Substitutions in a minibinder designed against Sediminibacterium DinB

The target was the putative damage-inducible protein DinB from Sediminibacterium.

Target sequence: MVWGVENNMKEKEKIAALFEAFYGGDCWIGLNFKQAIEGVNENLAAKSLGEGHNSIWQLVSHLIYWRKTVLIRLVGVLGTPSMSDFYQPAHTDRQAWEEVLAQFRDVQEELVKVIRQFPEEKMDEPSPMKSQTYYQLLTGCLQHDAYHMGQIILLKKML

Starting sequence of the 63-residue minibinder: MRDAIEAFKKQLAQEPSSLMLELVKDVLLEHAREIRRSGGSSEEAREAEELARSAVRRLRRRR

Folding the sequences together gives this model.
Amino acid sequence: MVWGVENNMKEKEKIAALFEAFYGGDCWIGLNFKQAIEGVNENLAAKSLGEGHNSIWQLVSHLIYWRKTVLIRLVGVLGTPSMSDFYQPAHTDRQAWEEVLAQFRDVQEELVKVIRQFPEEKMDEPSPMKSQTYYQLLTGCLQHDAYHMGQIILLKKML
Amino acid sequence: MRDAIEAFKKQLAQEPSSLMLELVKDVLLEHAREIRRSGGSSEEAREAEELARSAVRRLRRRR
Repeated sequence: MVWGVENNMKEKEKIAALFEAFYGGDCWIGLNFKQAIEGVNENLAAKSLGEGHNSIWQLVSHLIYWRKTVLIRLVGVLGTPSMSDFYQPAHTDRQAWEEVLAQFRDVQEELVKVIRQFPEEKMDEPSPMKSQTYYQLLTGCLQHDAYHMGQIILLKKML
Repeated sequence: MRDAIEAFKKQLAQEPSSLMLELVKDVLLEHAREIRRSGGSSEEAREAEELARSAVRRLRRRR
């Protein structure tokens, strides 16, 4: 028998695996988040190209903000987290940077957990943002991750 | 808005993480403020605020 292995993995499990790969696994785009941030200390993270440009720190905060937003929407509610988007604190010391990275890890772990518990039958239903399904919300978040990872890598090279 | 309160009640019954409790609390308080700003139901706003206080109590117990 040349084929006989069924792929019976649910869509939510495939999506969860893609989020795990983005954070620290074998990510198809050739780099995962932990690799992207490797060697970025608090001083590099807080630098920007100037007025109107986000720092790596602000981009990581933006990824946290949108993961929190996705979590709120997965519960069925249209709302936003209380944190500022693109947030960078006044004190950008090493402890603050380590805390931001820990916050990203924590929200990433929560997102994967919630995705795995999400009702599979709802994937094609409208999300609280009625113009998109839950499937589009989640896959859009993955696209958003890749977009901002590109910005982070570029900033690492330029600064 | 009523759908949001019911969704959060279900979330709170499932022993949510501290992160989810914080998110639920924040969204409920913002919903209450929006209801009051728009001249909506005082009862609904109070319900959202009471539910947010429940989330705060759970957060305190985990510390």

All structures and outcomes described here were computed predictions, and none was checked by experiment.

In round 1, predicted binding after the binder substitution S17→N was weaker. S17 lay in the loop before the binder's second helix and formed a hydrogen bond with target E110. Asparagine kept that bond, while binder M20 lost its contact with target V75 and gained one with E110. The larger amide may have fitted the loop less well than the small hydroxyl, although the contacts gave no clear cause. The starting design remained the template, meaning the best design so far, on which each new substitution was made and against which it was judged.

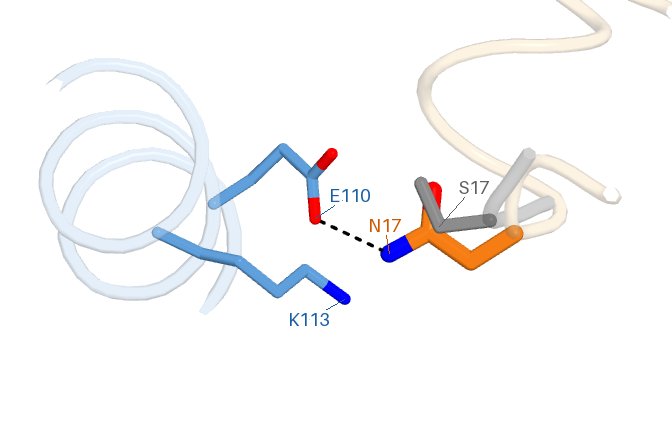
Binder S17→N beside target E110 and K113, with the old side chain in gray, the new one in orange and target residues in blue. Throughout, dashed lines are the polar contacts of just the one model drawn; the text goes by what most predictions agree on, which may be fewer bonds.

In round 2, the likely effect of F8→W was that binding became neither stronger nor weaker. F8, in the binder's first helix, rested against target V75 and V77, and tryptophan reached both valines as well. Binder M20 again exchanged target V75 for E110, so that shift did not by itself signal a poorer design. Either aromatic ring appeared able to cover this hydrophobic patch in the starting design. The template kept F8.

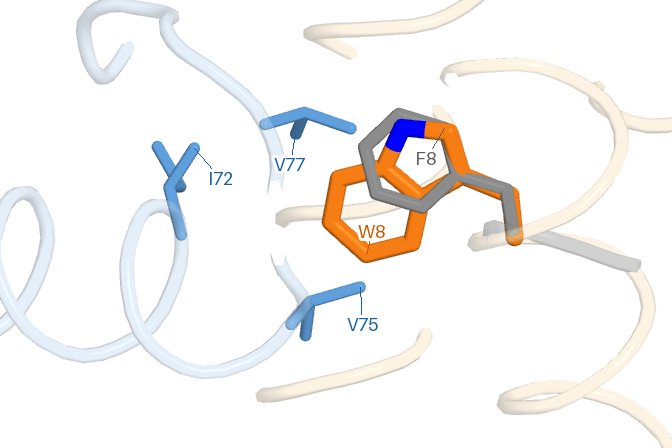
Binder F8→W with target I72, V75 and V77.

Predicted affinity for the target after S17→E, in round 3, was greatly reduced. The binder could no longer be placed reliably on the target, so its new contacts were unknown. Serine had been hydrogen-bonded to target E110, and a plausible explanation was that glutamate removed the donor and brought a second negative charge close to that carboxylate. The substitution was discarded.

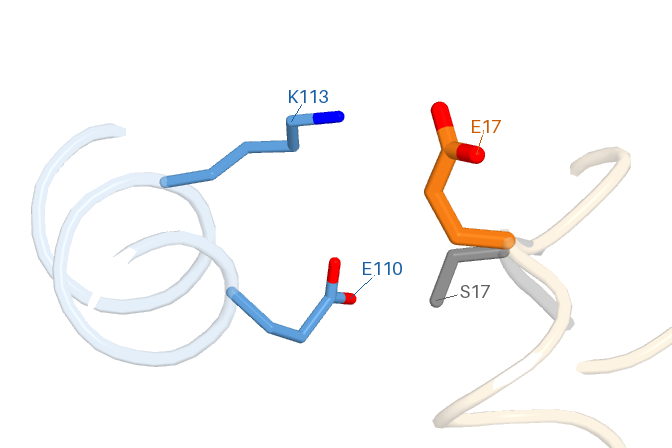
Binder S17→E near target E110 and K113.

Relative to the template, the L19→N variant of round 4 was predicted to reduce binding sharply. L19, in the binder's second helix, had lain against target V107 and E110, whereas asparagine touched only E110. Binder F8 and M20 both lost contact with target V75, and M20 gained E110. Asparagine is shorter and more polar than leucine, and it probably made a poor partner for the valine. The template retained L19.

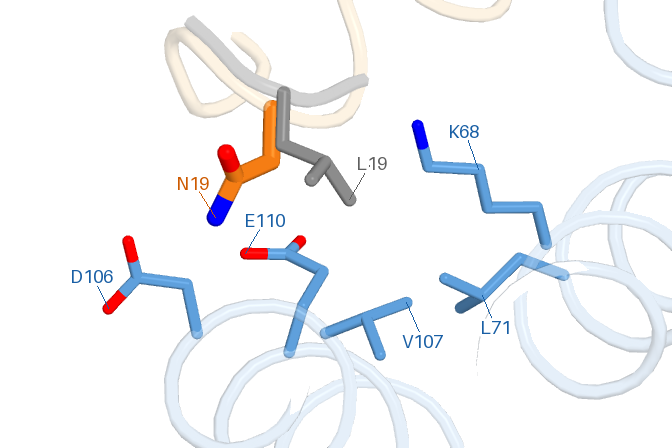
Binder L19→N among target K68, L71, D106, V107 and E110.

In round 5, modelled binding after L23→F was much weaker. L23 sat one turn beyond L19 in the binder's second helix, where it contacted target K68 and L71. With phenylalanine there, no dependable arrangement of the complex emerged. Because the side chain remained hydrophobic, the result suggested a limit of size or shape, with too little room for a rigid ring against the target helix. The template was unchanged.

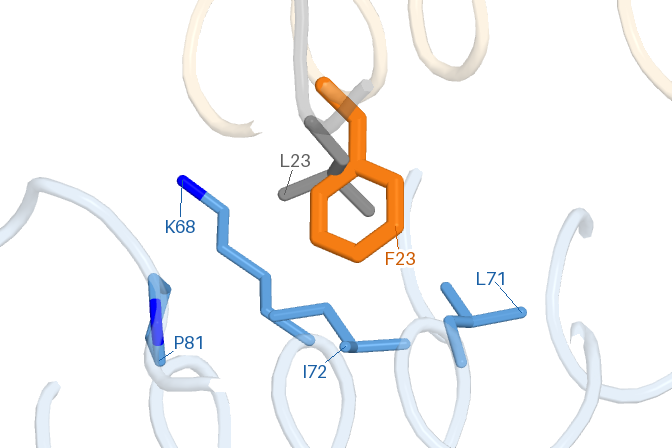
Binder L23→F with target K68, L71, I72 and P81.

The expected effect of L19→E, in round 6, was that binding became much weaker. Glutamate touched target V107 and E110 just as leucine had, so the identity of the partners did not explain the loss. Their chemistry offered a possible reason, since a carboxylate now lay against a nonpolar valine and another acidic side chain. The substitution was not kept.

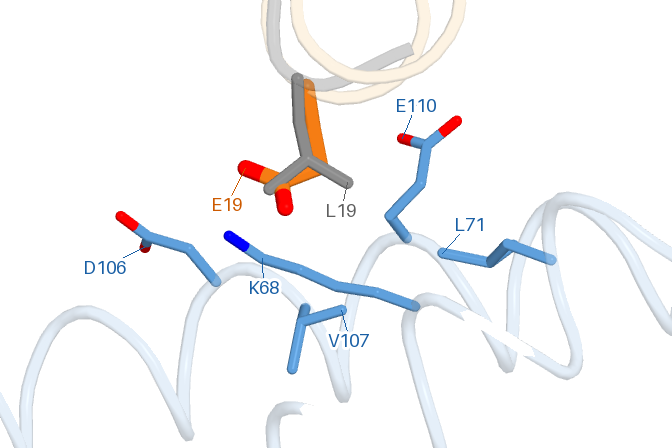
Binder L19→E among target K68, L71, D106, V107 and E110.

In round 7, computed affinity after L23→I was essentially unchanged. Isoleucine preserved the contact with target K68 and traded target L71 for the neighbouring I72. An aliphatic side chain of the same size thus seemed acceptable at this binder position, even though its different branching changed which hydrophobic residue it met. With no clear gain, L23 stayed in the template.

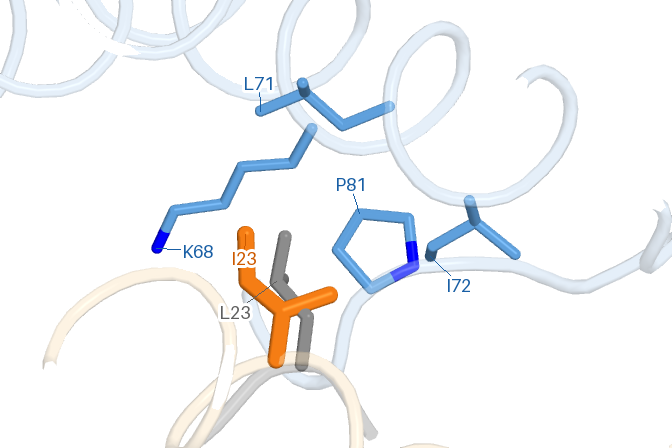
Binder L23→I beside target K68, L71, I72 and P81.

The L23→E variant of round 8 was predicted to bind far less well than the template. It yielded no trustworthy placement to compare with leucine's contacts at target K68 and L71. Although glutamate could in principle pair with the lysine, the outcome suggested that this site favored nonpolar packing against L71 and the hydrocarbon part of K68, where burying a charge would be costly. The variant was set aside.

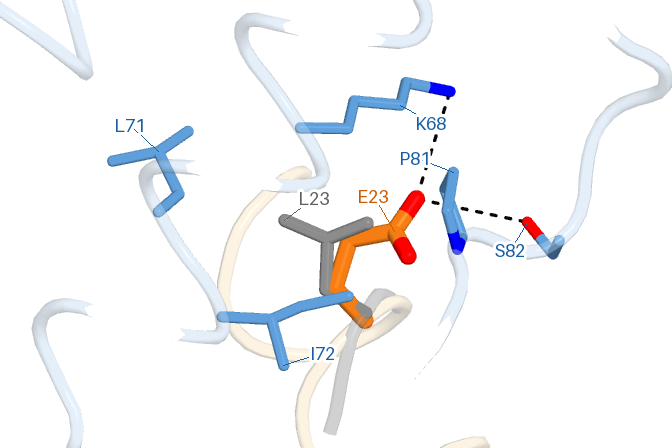
Binder L23→E with target K68, L71, I72, P81 and S82.

In round 9, predicted binding after L19→A was much weaker. Alanine touched target D106 and E110 but missed V107, and binder M20 lost target L71 and V75 while gaining E110. A new backbone hydrogen bond between binder E15 and target K113 did not make up the difference. Removing most of the leucine side chain apparently disturbed hydrophobic packing both locally and at the next residue. L19 was retained.

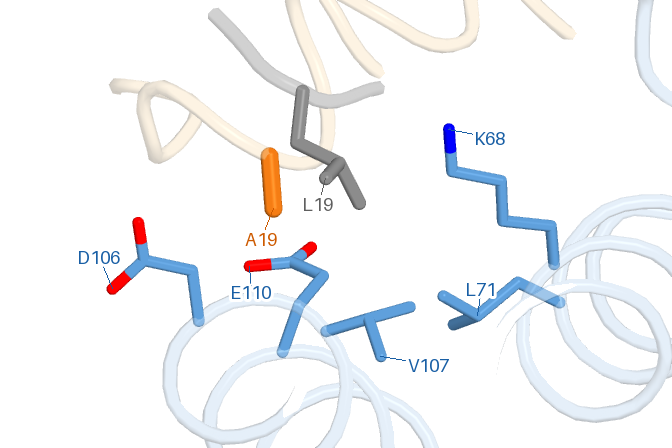
Binder L19→A among target K68, L71, D106, V107 and E110.

In round 10, the likely effect of M20→A was a large loss of binding. In the template, this methionine extended from the binder's second helix to target L71 and V75. The position of the alanine variant on the target was too uncertain for contacts to be assigned. A methyl group presumably could not span the same distance, leaving those hydrophobic residues poorly covered. The substitution was dropped.

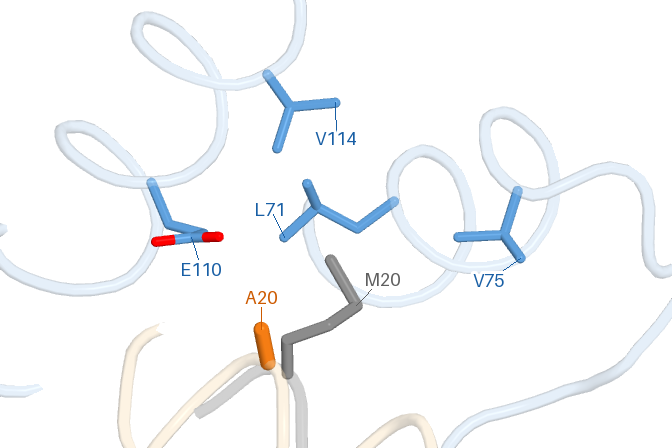
Binder M20→A with target L71, V75, E110 and V114.

Modelled affinity after F8→R, in round 11, was greatly reduced. Phenylalanine had covered target V75 and V77, whereas the arginine variant had no well-defined binding mode. Valine side chains offer a charged guanidinium group neither hydrogen bonds nor a countercharge, which could explain why arginine fared so much worse than tryptophan had. The template kept F8.

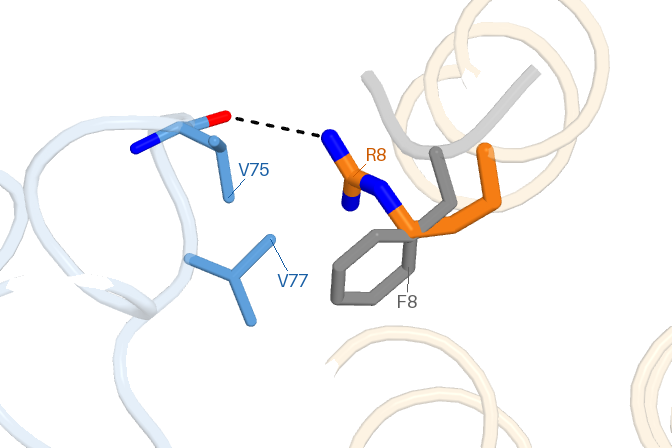
Binder F8→R beside target V75 and V77.

Relative to the template, the Q11→F variant of round 12 was predicted to improve binding. Q11 lay one turn beyond F8 in the binder's first helix and touched target V75. Phenylalanine kept the same partner, while binder M20 gave up V75 for target E110. The gain probably came from a better chemical match, with a nonpolar ring replacing a polar amide against the valine. Q11→F was carried forward, and this design became the template.

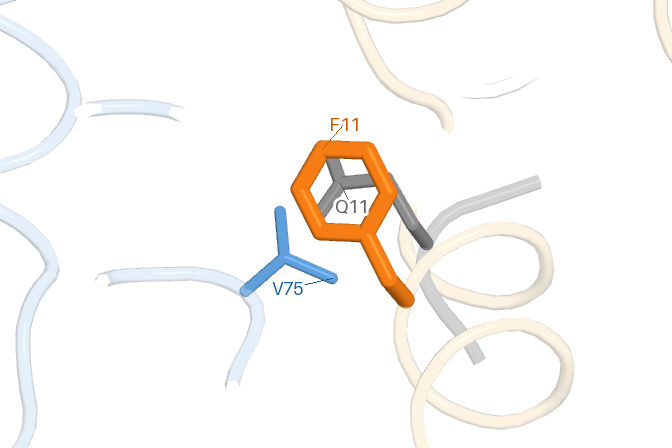
Binder Q11→F next to target V75.

In round 13, computed binding after L19→H was weaker. In the new template, binder L19 contacted target D106, V107 and E110. Histidine kept V107 and E110 but lost D106, and binder F8 no longer reached target V75. The flat, polar imidazole seemed an imperfect replacement for leucine on this part of the target helix, and it was not adopted.

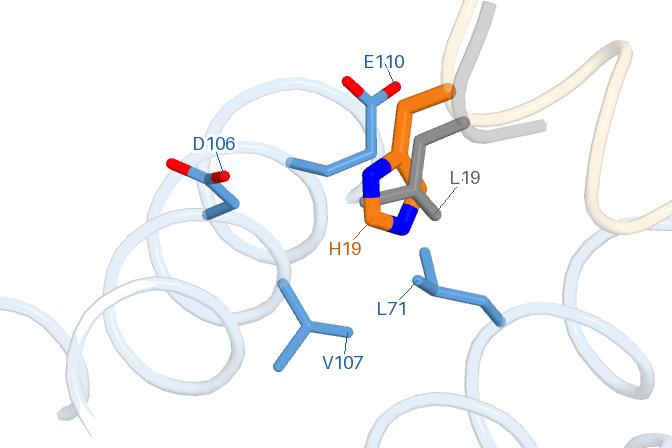
Binder L19→H with target L71, D106, V107 and E110.

In round 14, the expected effect of F8→W, now alongside binder F11, was that binding became weaker. Phenylalanine at position 8 had touched target V75 and V77, but tryptophan retained only V77. The same substitution had been neutral in the starting design, so the ring at position 11 may have left less room for a bulky indole one turn away. F8 remained in place.

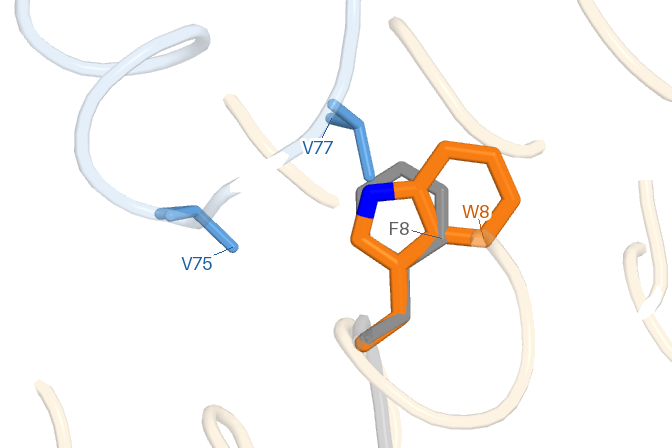
Binder F8→W beside target V75 and V77.

Predicted affinity after D26→N, in round 15, was about the same. D26, in the binder's second helix, lay against target S82 and formed a hydrogen bond with it. Asparagine did both, although binder F8 lost its contact with target V75. A serine hydroxyl can bond to either an amide or a carboxylate, and the negative charge appeared dispensable. The template kept D26.

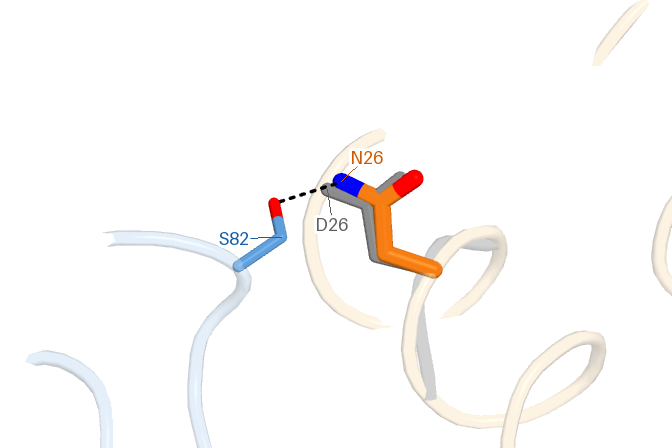
Binder D26→N next to target S82.

The M20→Y variant of round 16 was predicted to bind better than the template. Methionine had contacted target L71, E110 and V114. Tyrosine preserved these contacts, added target V75 and formed a hydrogen bond to the backbone of L71. Elsewhere, binder F8 lost target V75 and binder L19 lost target V107. The ring probably filled the space between the two target helices more fully while its hydroxyl secured it, outweighing those losses. M20→Y joined Q11→F in the template.

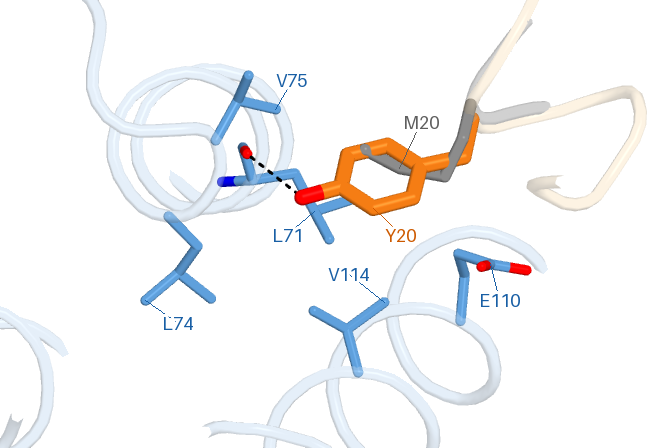
Binder M20→Y among target L71, L74, V75, E110 and V114.

In round 17, modelled binding after F8→W was weaker. In this template binder F8 touched only target V77, and tryptophan added V75. Binder A7 also met target G76, and binder V24 met target I72. However, binder L23 lost target P81, and the hydrogen bond between binder D26 and target S82 disappeared. As in round 14, the indole may have been hard to accommodate beside binder F11, here shifting the binder at the expense of more distant interactions. The substitution was not kept.

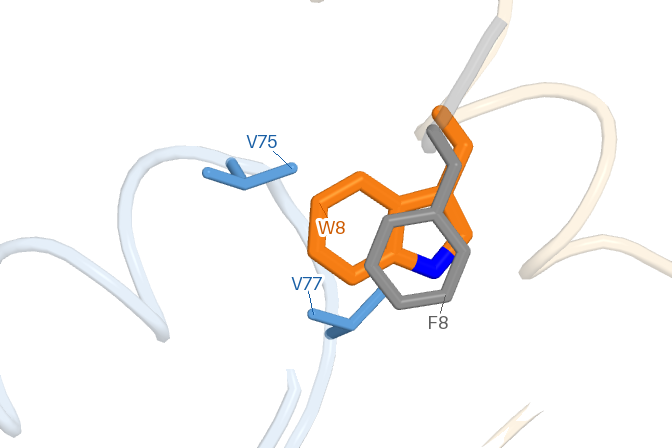
Binder F8→W with target V75 and V77.

In round 18, computed affinity after L19→I was greatly reduced. Binder L19 had rested against target D106 and E110, whereas isoleucine only grazed D106. The two side chains match in size and are both hydrophobic, so shape was the likely cause, with branching next to the backbone directing less of the side chain toward the target. The same exchange had been tolerated at binder position 23 in the starting design. The template retained L19.

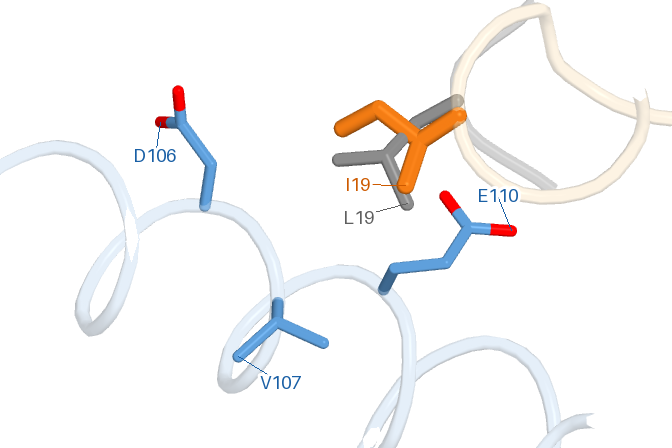
Binder L19→I beside target D106, V107 and E110.

The best design overall was that of round 16, which carried Q11→F/M20→Y. It was predicted to bind far better than the starting design, and its interface was modelled with confidence.

Final sequence: MRDAIEAFKKFLAQEPSSLYLELVKDVLLEHAREIRRSGGSSEEAREAEELARSAVRRLRRRR

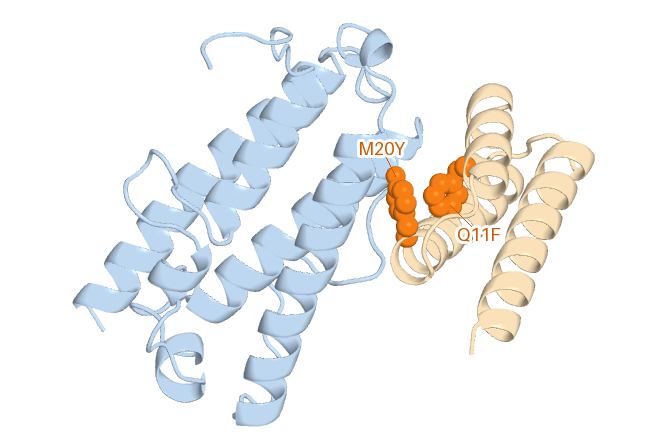
The whole final complex, with the target in pale blue, the binder in pale orange and the side chains introduced by Q11→F/M20→Y as orange spheres.

Taken together, the predictions favored a binder that covered the hydrophobic surface formed by target L71, I72, V75 and V77 with well-fitted nonpolar side chains. In the binder's first helix, this meant phenylalanine at position 8, against target V77, and at position 11, against target V75. In the second helix, position 20 did best with tyrosine, which bridged target L71 and V75 to E110 and V114 and bonded to the target backbone. Position 19, facing target D106 and E110, favored leucine over every replacement tried, while position 23, near target K68, accepted leucine or isoleucine. Binder V27 contacted target I72 but was never varied. Among the binder's polar contacts, serine was preferred at position 17 for the hydrogen bond to target E110, and either aspartate or asparagine served at position 26 for the bond to target S82.

The predictions disfavored charged replacements at the binder's hydrophobic positions (arginine at 8, glutamate at 19 or 23), truncation to alanine at 19 or 20, and polar side chains at 19. At position 17, glutamate was strongly disfavored and asparagine less so. Hydrophobic residues of unsuitable shape were also predicted to weaken binding, namely isoleucine at 19, phenylalanine at 23 and, once binder F11 was present, tryptophan at 8.